Design review of a minibinder against an archaeal uL30-like ribosomal protein

The starting design is a helical minibinder of 87 residues that rests its second and third helices against loops of the target, an archaeal large ribosomal subunit protein uL30-like ferredoxin-like fold domain-containing protein. All structures and outcomes described here are computed, and none is measured.

Target sequence, possibly one domain of the protein: MNKLVGVVRIRGTVNVRHDTAETLKRLRLKRVNNCTILKVSKDYEGMLKTCNNYVAYGELDEEVLDKLLKKAGAEADAKKVASGEYDMKKLKELMPVRLHPPTHGYKSTKLGYKQGGDLGYMGSDINKLIKRMI

Starting binder sequence: SYTERRILRLLRRAYRLTSKAKRYSKRMKQMAIMILEEIMRLGGLVEDKELVDNVFDLEDWVDAQEPKKVKNMLRKVIRRWKRIVAQ

Structure prediction before any mutation:
Amino acid sequence: MNKLVGVVRIRGTVNVRHDTAETLKRLRLKRVNNCTILKVSKDYEGMLKTCNNYVAYGELDEEVLDKLLKKAGAEADAKKVASGEYDMKKLKELMPVRLHPPTHGYKSTKLGYKQGGDLGYMGSDINKLIKRMI
Amino acid sequence: SYTERRILRLLRRAYRLTSKAKRYSKRMKQMAIMILEEIMRLGGLVEDKELVDNVFDLEDWVDAQEPKKVKNMLRKVIRRWKRIVAQ
């Protein structure tokens, strides 16, 4: 069973290429600090690569998933969503979750996670970021 | 602080951009949203939840073509922020 991925938009709207802007729109990431929850597929992997310079993403733990679901107004618990018992189409209709800017700010919205910033795949560290935004 | 004064400057800039419009052009919406995103980022740094919530409403009202609501909220937020900067 694949873990669900949280995607947070961290770069704004200035001079975004059309294809990147369209992909962000399809992910329901219209605004900075929007968060969407995905069940990863090959299509979503490609979309995340297209948006890599605008988002932070990684695998959600149960605690953070539950908090995001409650904030979105989905009253399903994290175990049911993770097991596939929740209708993922219904979940998508509740996206995005509007998060607050993180306490103490982002490290860098211009550098990748491996370079000490916040862009791209950050694995389980996405949970630490989201907790500072709830 | 410097950040608080910058927030006030950006709020005033958003007000000047939007306050006389009856409808927002696509360009005005884009410019307003860019200013509001920076205000929100700075609001997070100073940890002012009320400011961030006000910016959420402002973004919604810019998208929905509600210039009277945007004008009224910006005036309210600017008055509050003037007091914060003056302390």

On binder helix 2, Ile33, Met34 and Met40 lie against target Arg31, Val14 and Pro101, respectively. On helix 3, Lys49, Val52, Asp53 and Phe56 gather around target His100, with Phe56 also meeting target Arg98. Further along, binder Glu59 and Asp60 form salt bridges with target Arg98, and binder Asp63 pairs with target Lys30 and Arg31. Each design below is built from and compared with the template, meaning the best design so far.

Ile33Arg, on helix 2, performs on a par with the template in silico. The isoleucine rests on target Arg31, whereas the arginine lies against target Thr13 and brings its positive charge near target Lys30. Any benefit from the new contact may be offset by that repulsion.

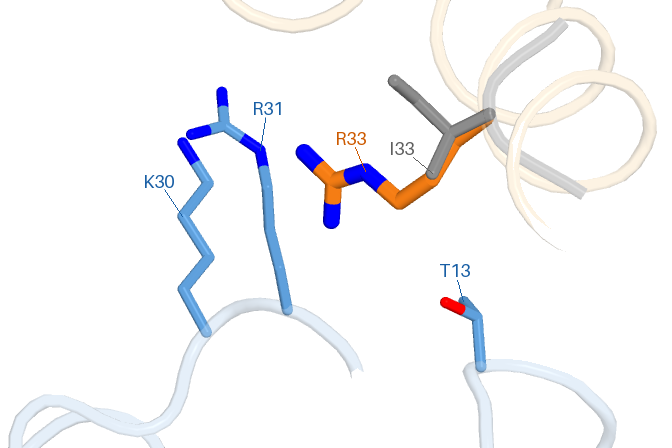
Ile33Arg near target Thr13, Lys30 and Arg31, with the old side chain in gray, the new one in orange and target residues in blue. The close-ups each come from a single predicted structure, whose polar contacts are dashed; a bond that most other predictions lack is treated as absent in the text.

Lys49Ser with Glu59Asp, both on helix 3, is computed to be neutral. Serine gives up most of the lysine's contact with target His100, and the shorter acid at position 59 switches its salt bridge from target Arg98 to Arg31. This basic patch seems to offer an acid alternative partners.

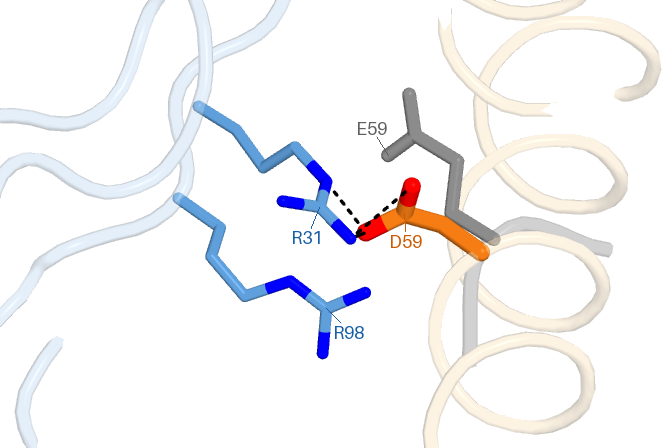
Glu59Asp with target Arg31 and Arg98.

Gly44Leu with Glu47Tyr underperforms badly in silico. In the template, Gly44 on helix 2 grazes target Pro101 and Pro102, and Glu47 in the following loop brushes target Thr103 and His104. The variant cannot be placed reliably. Added bulk may crowd this close approach, though either substitution could be responsible.

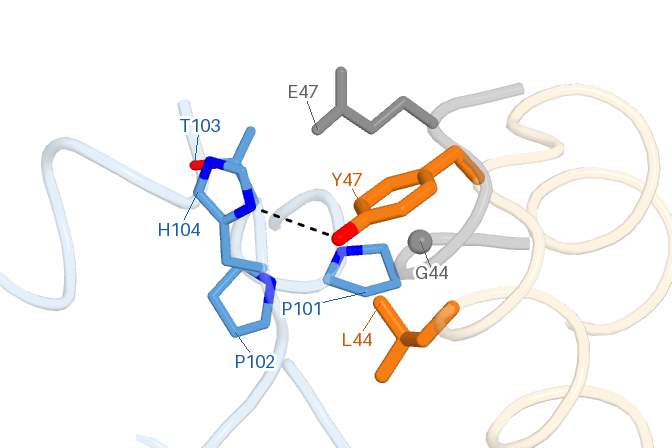
Gly44Leu and Glu47Tyr beside target Pro101, Pro102, Thr103 and His104.

Glu37Gln with Asp60Glu is computed to be unfavorable. The first removes a charge from helix 2, where it lightly touches target Gly12, Thr13 and Val32, and the second lengthens the acid paired with target Arg98. With no dependable model of this complex, the cause stays open.

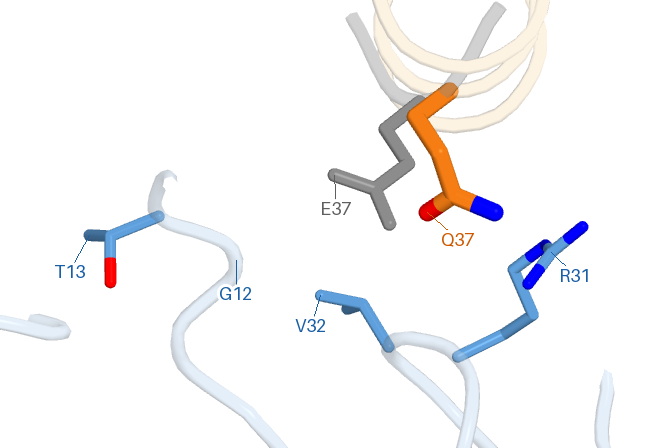
Glu37Gln with target Gly12, Thr13, Arg31 and Val32.

Ile33Leu makes no appreciable computed difference. Leucine keeps only a trace of the isoleucine's contact with target Arg31. Together with the arginine result, this suggests that the packing at position 33 contributes little.

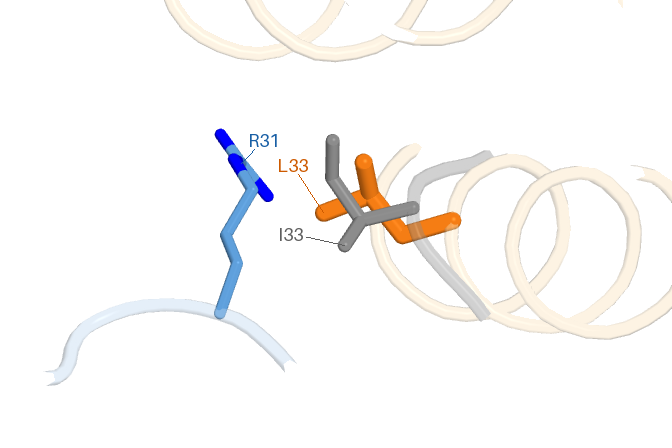
Ile33Leu next to target Arg31.

Val62Ile, on helix 3, matches the template in silico. Neither side chain makes a lasting contact with the target, so the extra methyl group has no evident role at the interface.

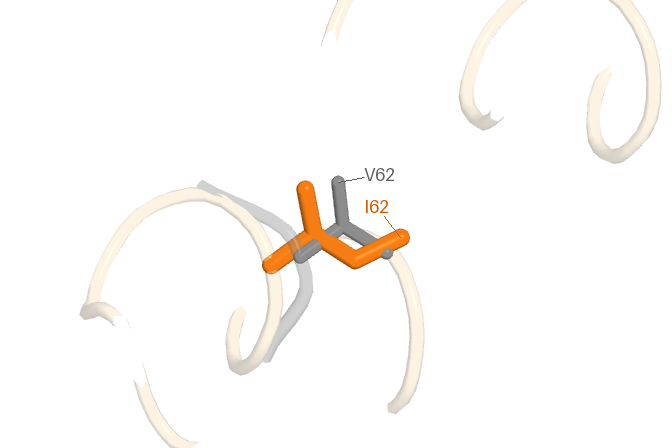
Val62Ile, with no target residue near enough to be drawn.

Phe56Asp underperforms in silico. Phenylalanine lies against target Arg98 and His100 and makes a backbone hydrogen bond to Arg98, while the aspartate design finds no convincing placement. An acid might seem a natural partner for arginine, but it probably cannot replace the broad packing surface of the ring.

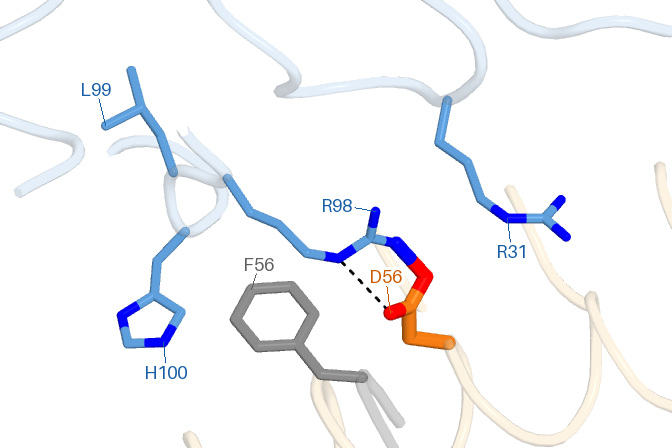
Phe56Asp among target Arg31, Arg98, Leu99 and His100.

For Met34Gln, the computed outcome is essentially unchanged. Glutamine is similar in length to methionine and leans on target Val14 as methionine does, so this contact appears to tolerate a polar side chain.

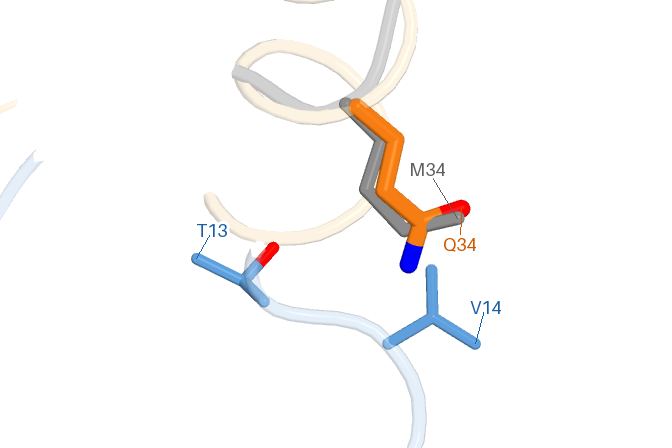
Met34Gln with target Thr13 and Val14.

Glu47Lys with Asp63Ile is computed to be strongly unfavorable, and no trustworthy arrangement of the complex emerges. The pair reverses a loop charge near target Thr103 and His104 and removes the acid paired with target Lys30 and Arg31. Making the binder more positive plausibly suits this basic surface poorly, but the two effects cannot be separated.

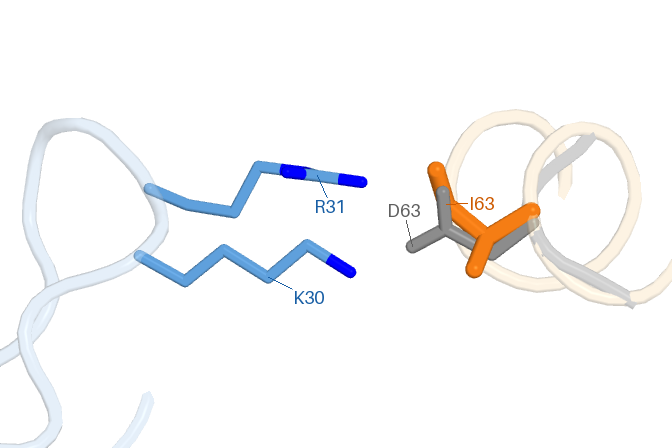
Asp63Ile near target Lys30 and Arg31, with the variant laid onto the template's pose.

Ile33Ala with Glu37Tyr underperforms the template in silico. Alanine shortens the side chain that meets target Arg31, and tyrosine puts a large ring where the acid skims target Gly12, Thr13 and Val32. The earlier tolerance at position 33 casts suspicion on Glu37Tyr, although alanine is untested alone and the variant's position on the target is uncertain.

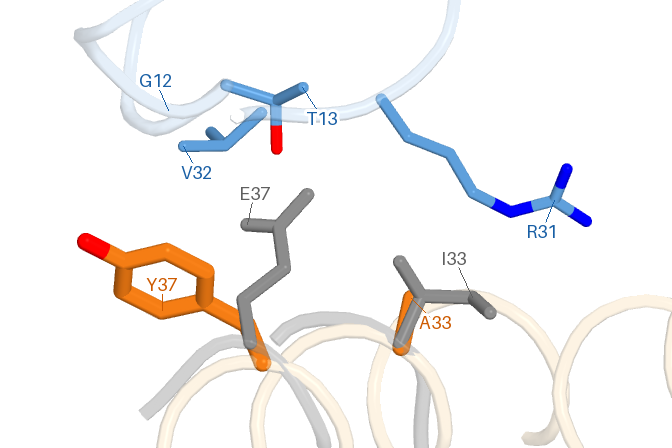
Ile33Ala and Glu37Tyr with target Gly12, Thr13, Arg31 and Val32.

Glu37Arg with Val52Phe is computed to be highly unfavorable. Val52 fits against target His100 and Pro101, where phenylalanine may be too large, and arginine at position 37 brings positive charge toward a basic region of the target. Both explanations are tentative, since the variant has no reliable docked structure.

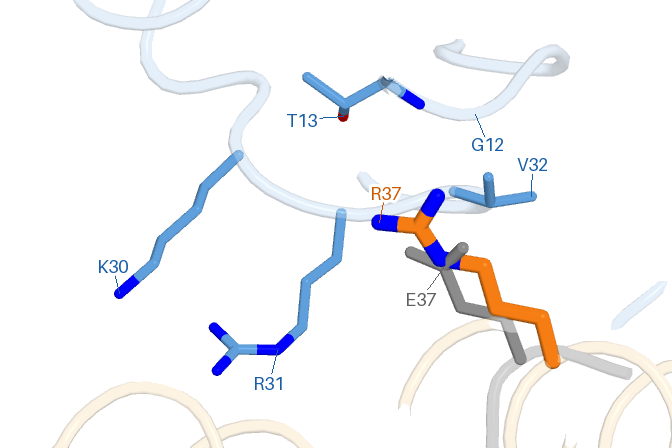
Glu37Arg with target Gly12, Thr13, Lys30, Arg31 and Val32.

Asp63Pro comes out level with the template in silico. The salt bridges to target Lys30 and Arg31 give way to a glancing contact with Arg31, and binder Asp53 loses its hydrogen bond to target His100. Proline also tends to disturb helices. The contacts do not explain this tolerance, but the Asp63 bridges appear dispensable here.

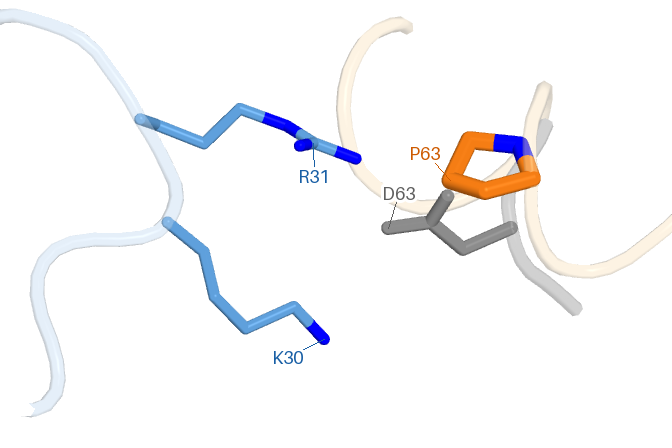
Asp63Pro beside target Lys30 and Arg31.

Phe56Tyr outperforms the template, still the starting design, by a wide margin in silico. The ring now lies against target Arg31 and Arg98, and the added hydroxyl hydrogen bonds to the backbone of target Val32 and Leu99. It likely anchors the binder to both loops at once while preserving aromatic packing. Elsewhere, binder Glu37 gains a hydrogen bond to the backbone of target Thr13, binder Asp57 replaces Asp60 as a partner of target Arg98, and binder Asp53 lets go of target His100. This design becomes the template.

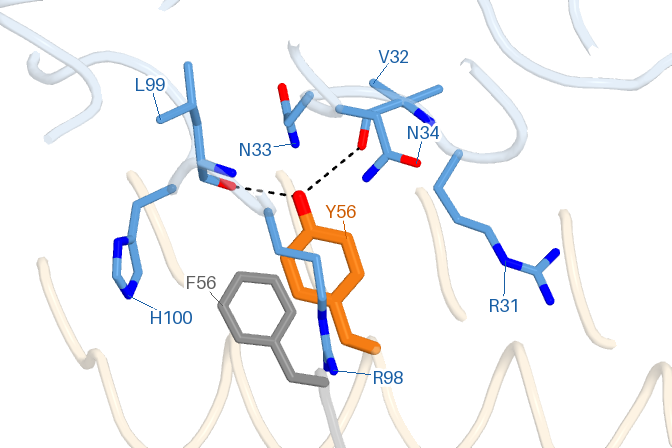
Phe56Tyr with target residues including Arg31, Val32, Arg98 and Leu99.

Tyr56Ala with Asp57Thr is computed to be far less favorable than this template. Neither new residue holds a contact with the target, so the tyrosine's packing and hydrogen bonds vanish along with the Asp57 bridge to target Arg98. Binder Asp53 and Asp60 return to target His100 and Arg98, evidently without compensating. Each substitution's share of the loss is unknown.

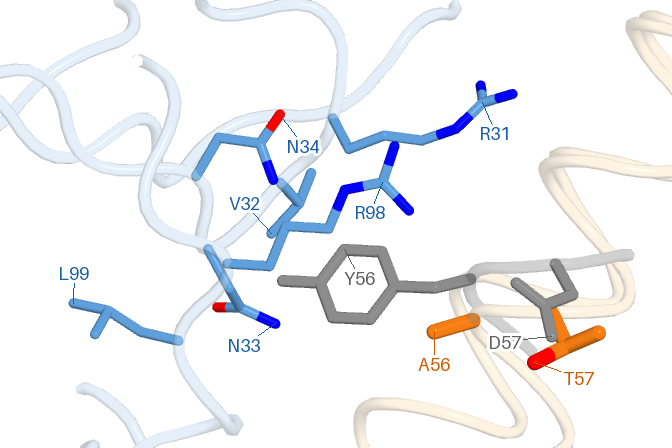
Tyr56Ala and Asp57Thr with target residues including Arg31, Val32, Arg98 and Leu99.

Glu4Lys with Asp53Tyr is neutral in silico and is not carried forward. Position 4, on helix 1, has no persistent target contact in either form. Where Asp53 only skirts target Arg98 and His100, Tyr53 rests on Arg98 and hydrogen bonds to its backbone and to target Lys71. Binder Asp60 regains target Arg98, but binder Tyr56 loses its bond to target Val32, so gains and losses may cancel.

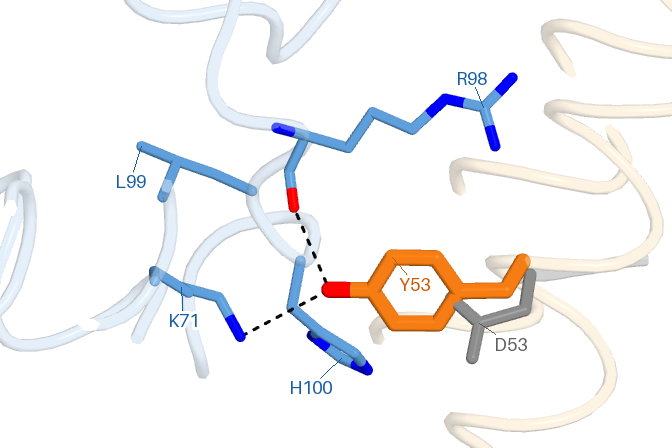
Asp53Tyr with target Lys71, Arg98, Leu99 and His100.

Tyr56Gln underperforms severely in silico. Glutamine still touches target Arg98 and bonds to the backbone of target Leu99, but it lacks the tyrosine's contacts with target Arg31 and Val32. Binder Asp60 moves from target Arg31 to Arg98, and binder Asp53 recovers target His100. A polar tip alone seems insufficient, which suggests that the ring and hydroxyl work together.

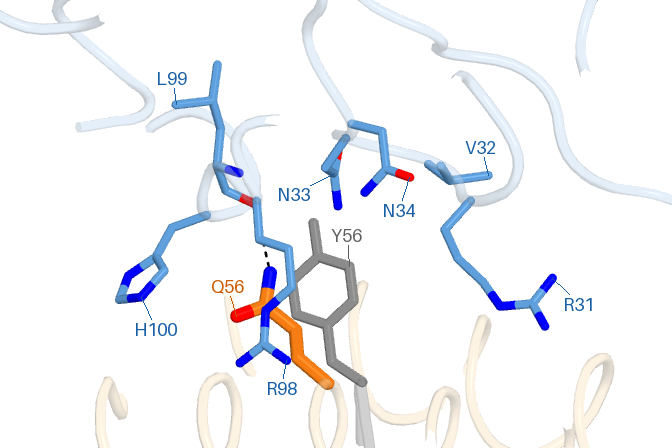
Tyr56Gln with target residues including Arg31, Val32, Arg98, Leu99 and His100.

Arg41Tyr with Leu45Asp, both on helix 2, is computed to be favorable. Arg41 has no stable contact, whereas Tyr41 settles against target Val32, Tyr106 and Thr109 and hydrogen bonds to the backbone of target Ile10 and Gly12. Position 45 only brushes target His104 and Gly105 before and after, while binder Gly44 gains a backbone-to-backbone hydrogen bond with His104. The contacts point toward the tyrosine, but neither substitution is tested alone. Both are carried forward.

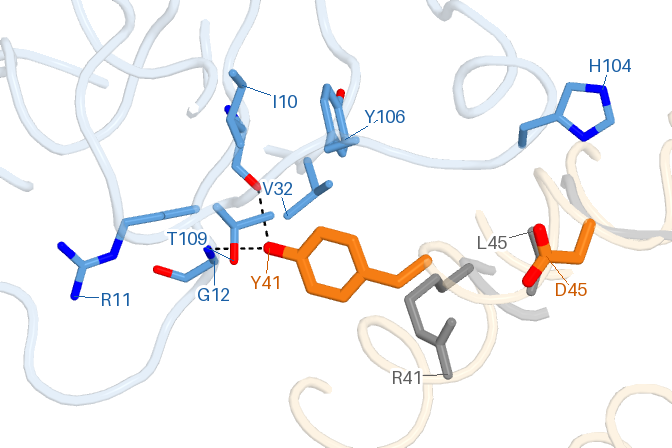
Arg41Tyr and Leu45Asp with target residues including Ile10, Gly12, Val32, His104, Tyr106 and Thr109.

The best design overall combines Arg41Tyr, Leu45Asp and Phe56Tyr. It far outperforms the starting design in silico, and its interface is predicted with confidence.

Final binder sequence: SYTERRILRLLRRAYRLTSKAKRYSKRMKQMAIMILEEIMYLGGDVEDKELVDNVYDLEDWVDAQEPKKVKNMLRKVIRRWKRIVAQ

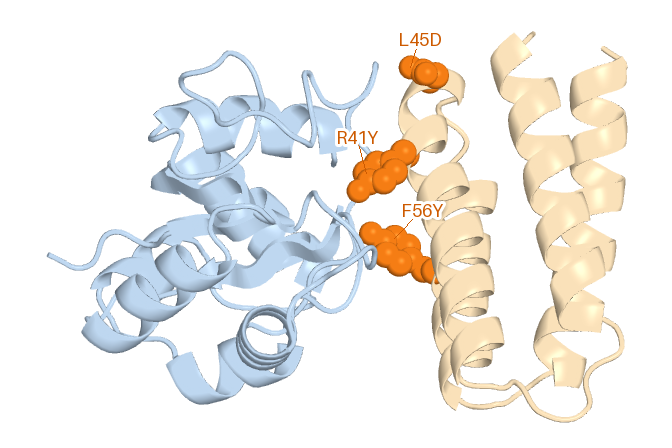
The whole final complex, with the target in pale blue, the binder in pale orange and the side chains that differ from the start as orange spheres.

Against this target, the predictions favor aromatic side chains that both pack and hydrogen bond to loop backbone. The clearest case is binder Tyr56, which links target Val32 and Leu99 and does far better than phenylalanine or glutamine. Binder Tyr41, introduced together with Asp45, plays a similar part at target Ile10 and Gly12. Around these, the best model keeps hydrophobic Met40 and Val52 against target Pro101, a small Gly44 beside target His104, and Glu37 hydrogen bonded to target Thr13. Acids at binder positions 57, 60 and 63 meet target Arg98, Arg31 and Lys30, although proline is tolerated at 63 in the starting design. Binder positions 33, 34, 49, 59 and 62 also accept some change without gain.

The predictions disfavor losing the ring at position 56. On the weaker evidence of paired substitutions, they also argue against adding bulk at binder positions 44 and 52, replacing Glu37 or Glu47, and exchanging acids for positive charges facing this basic surface.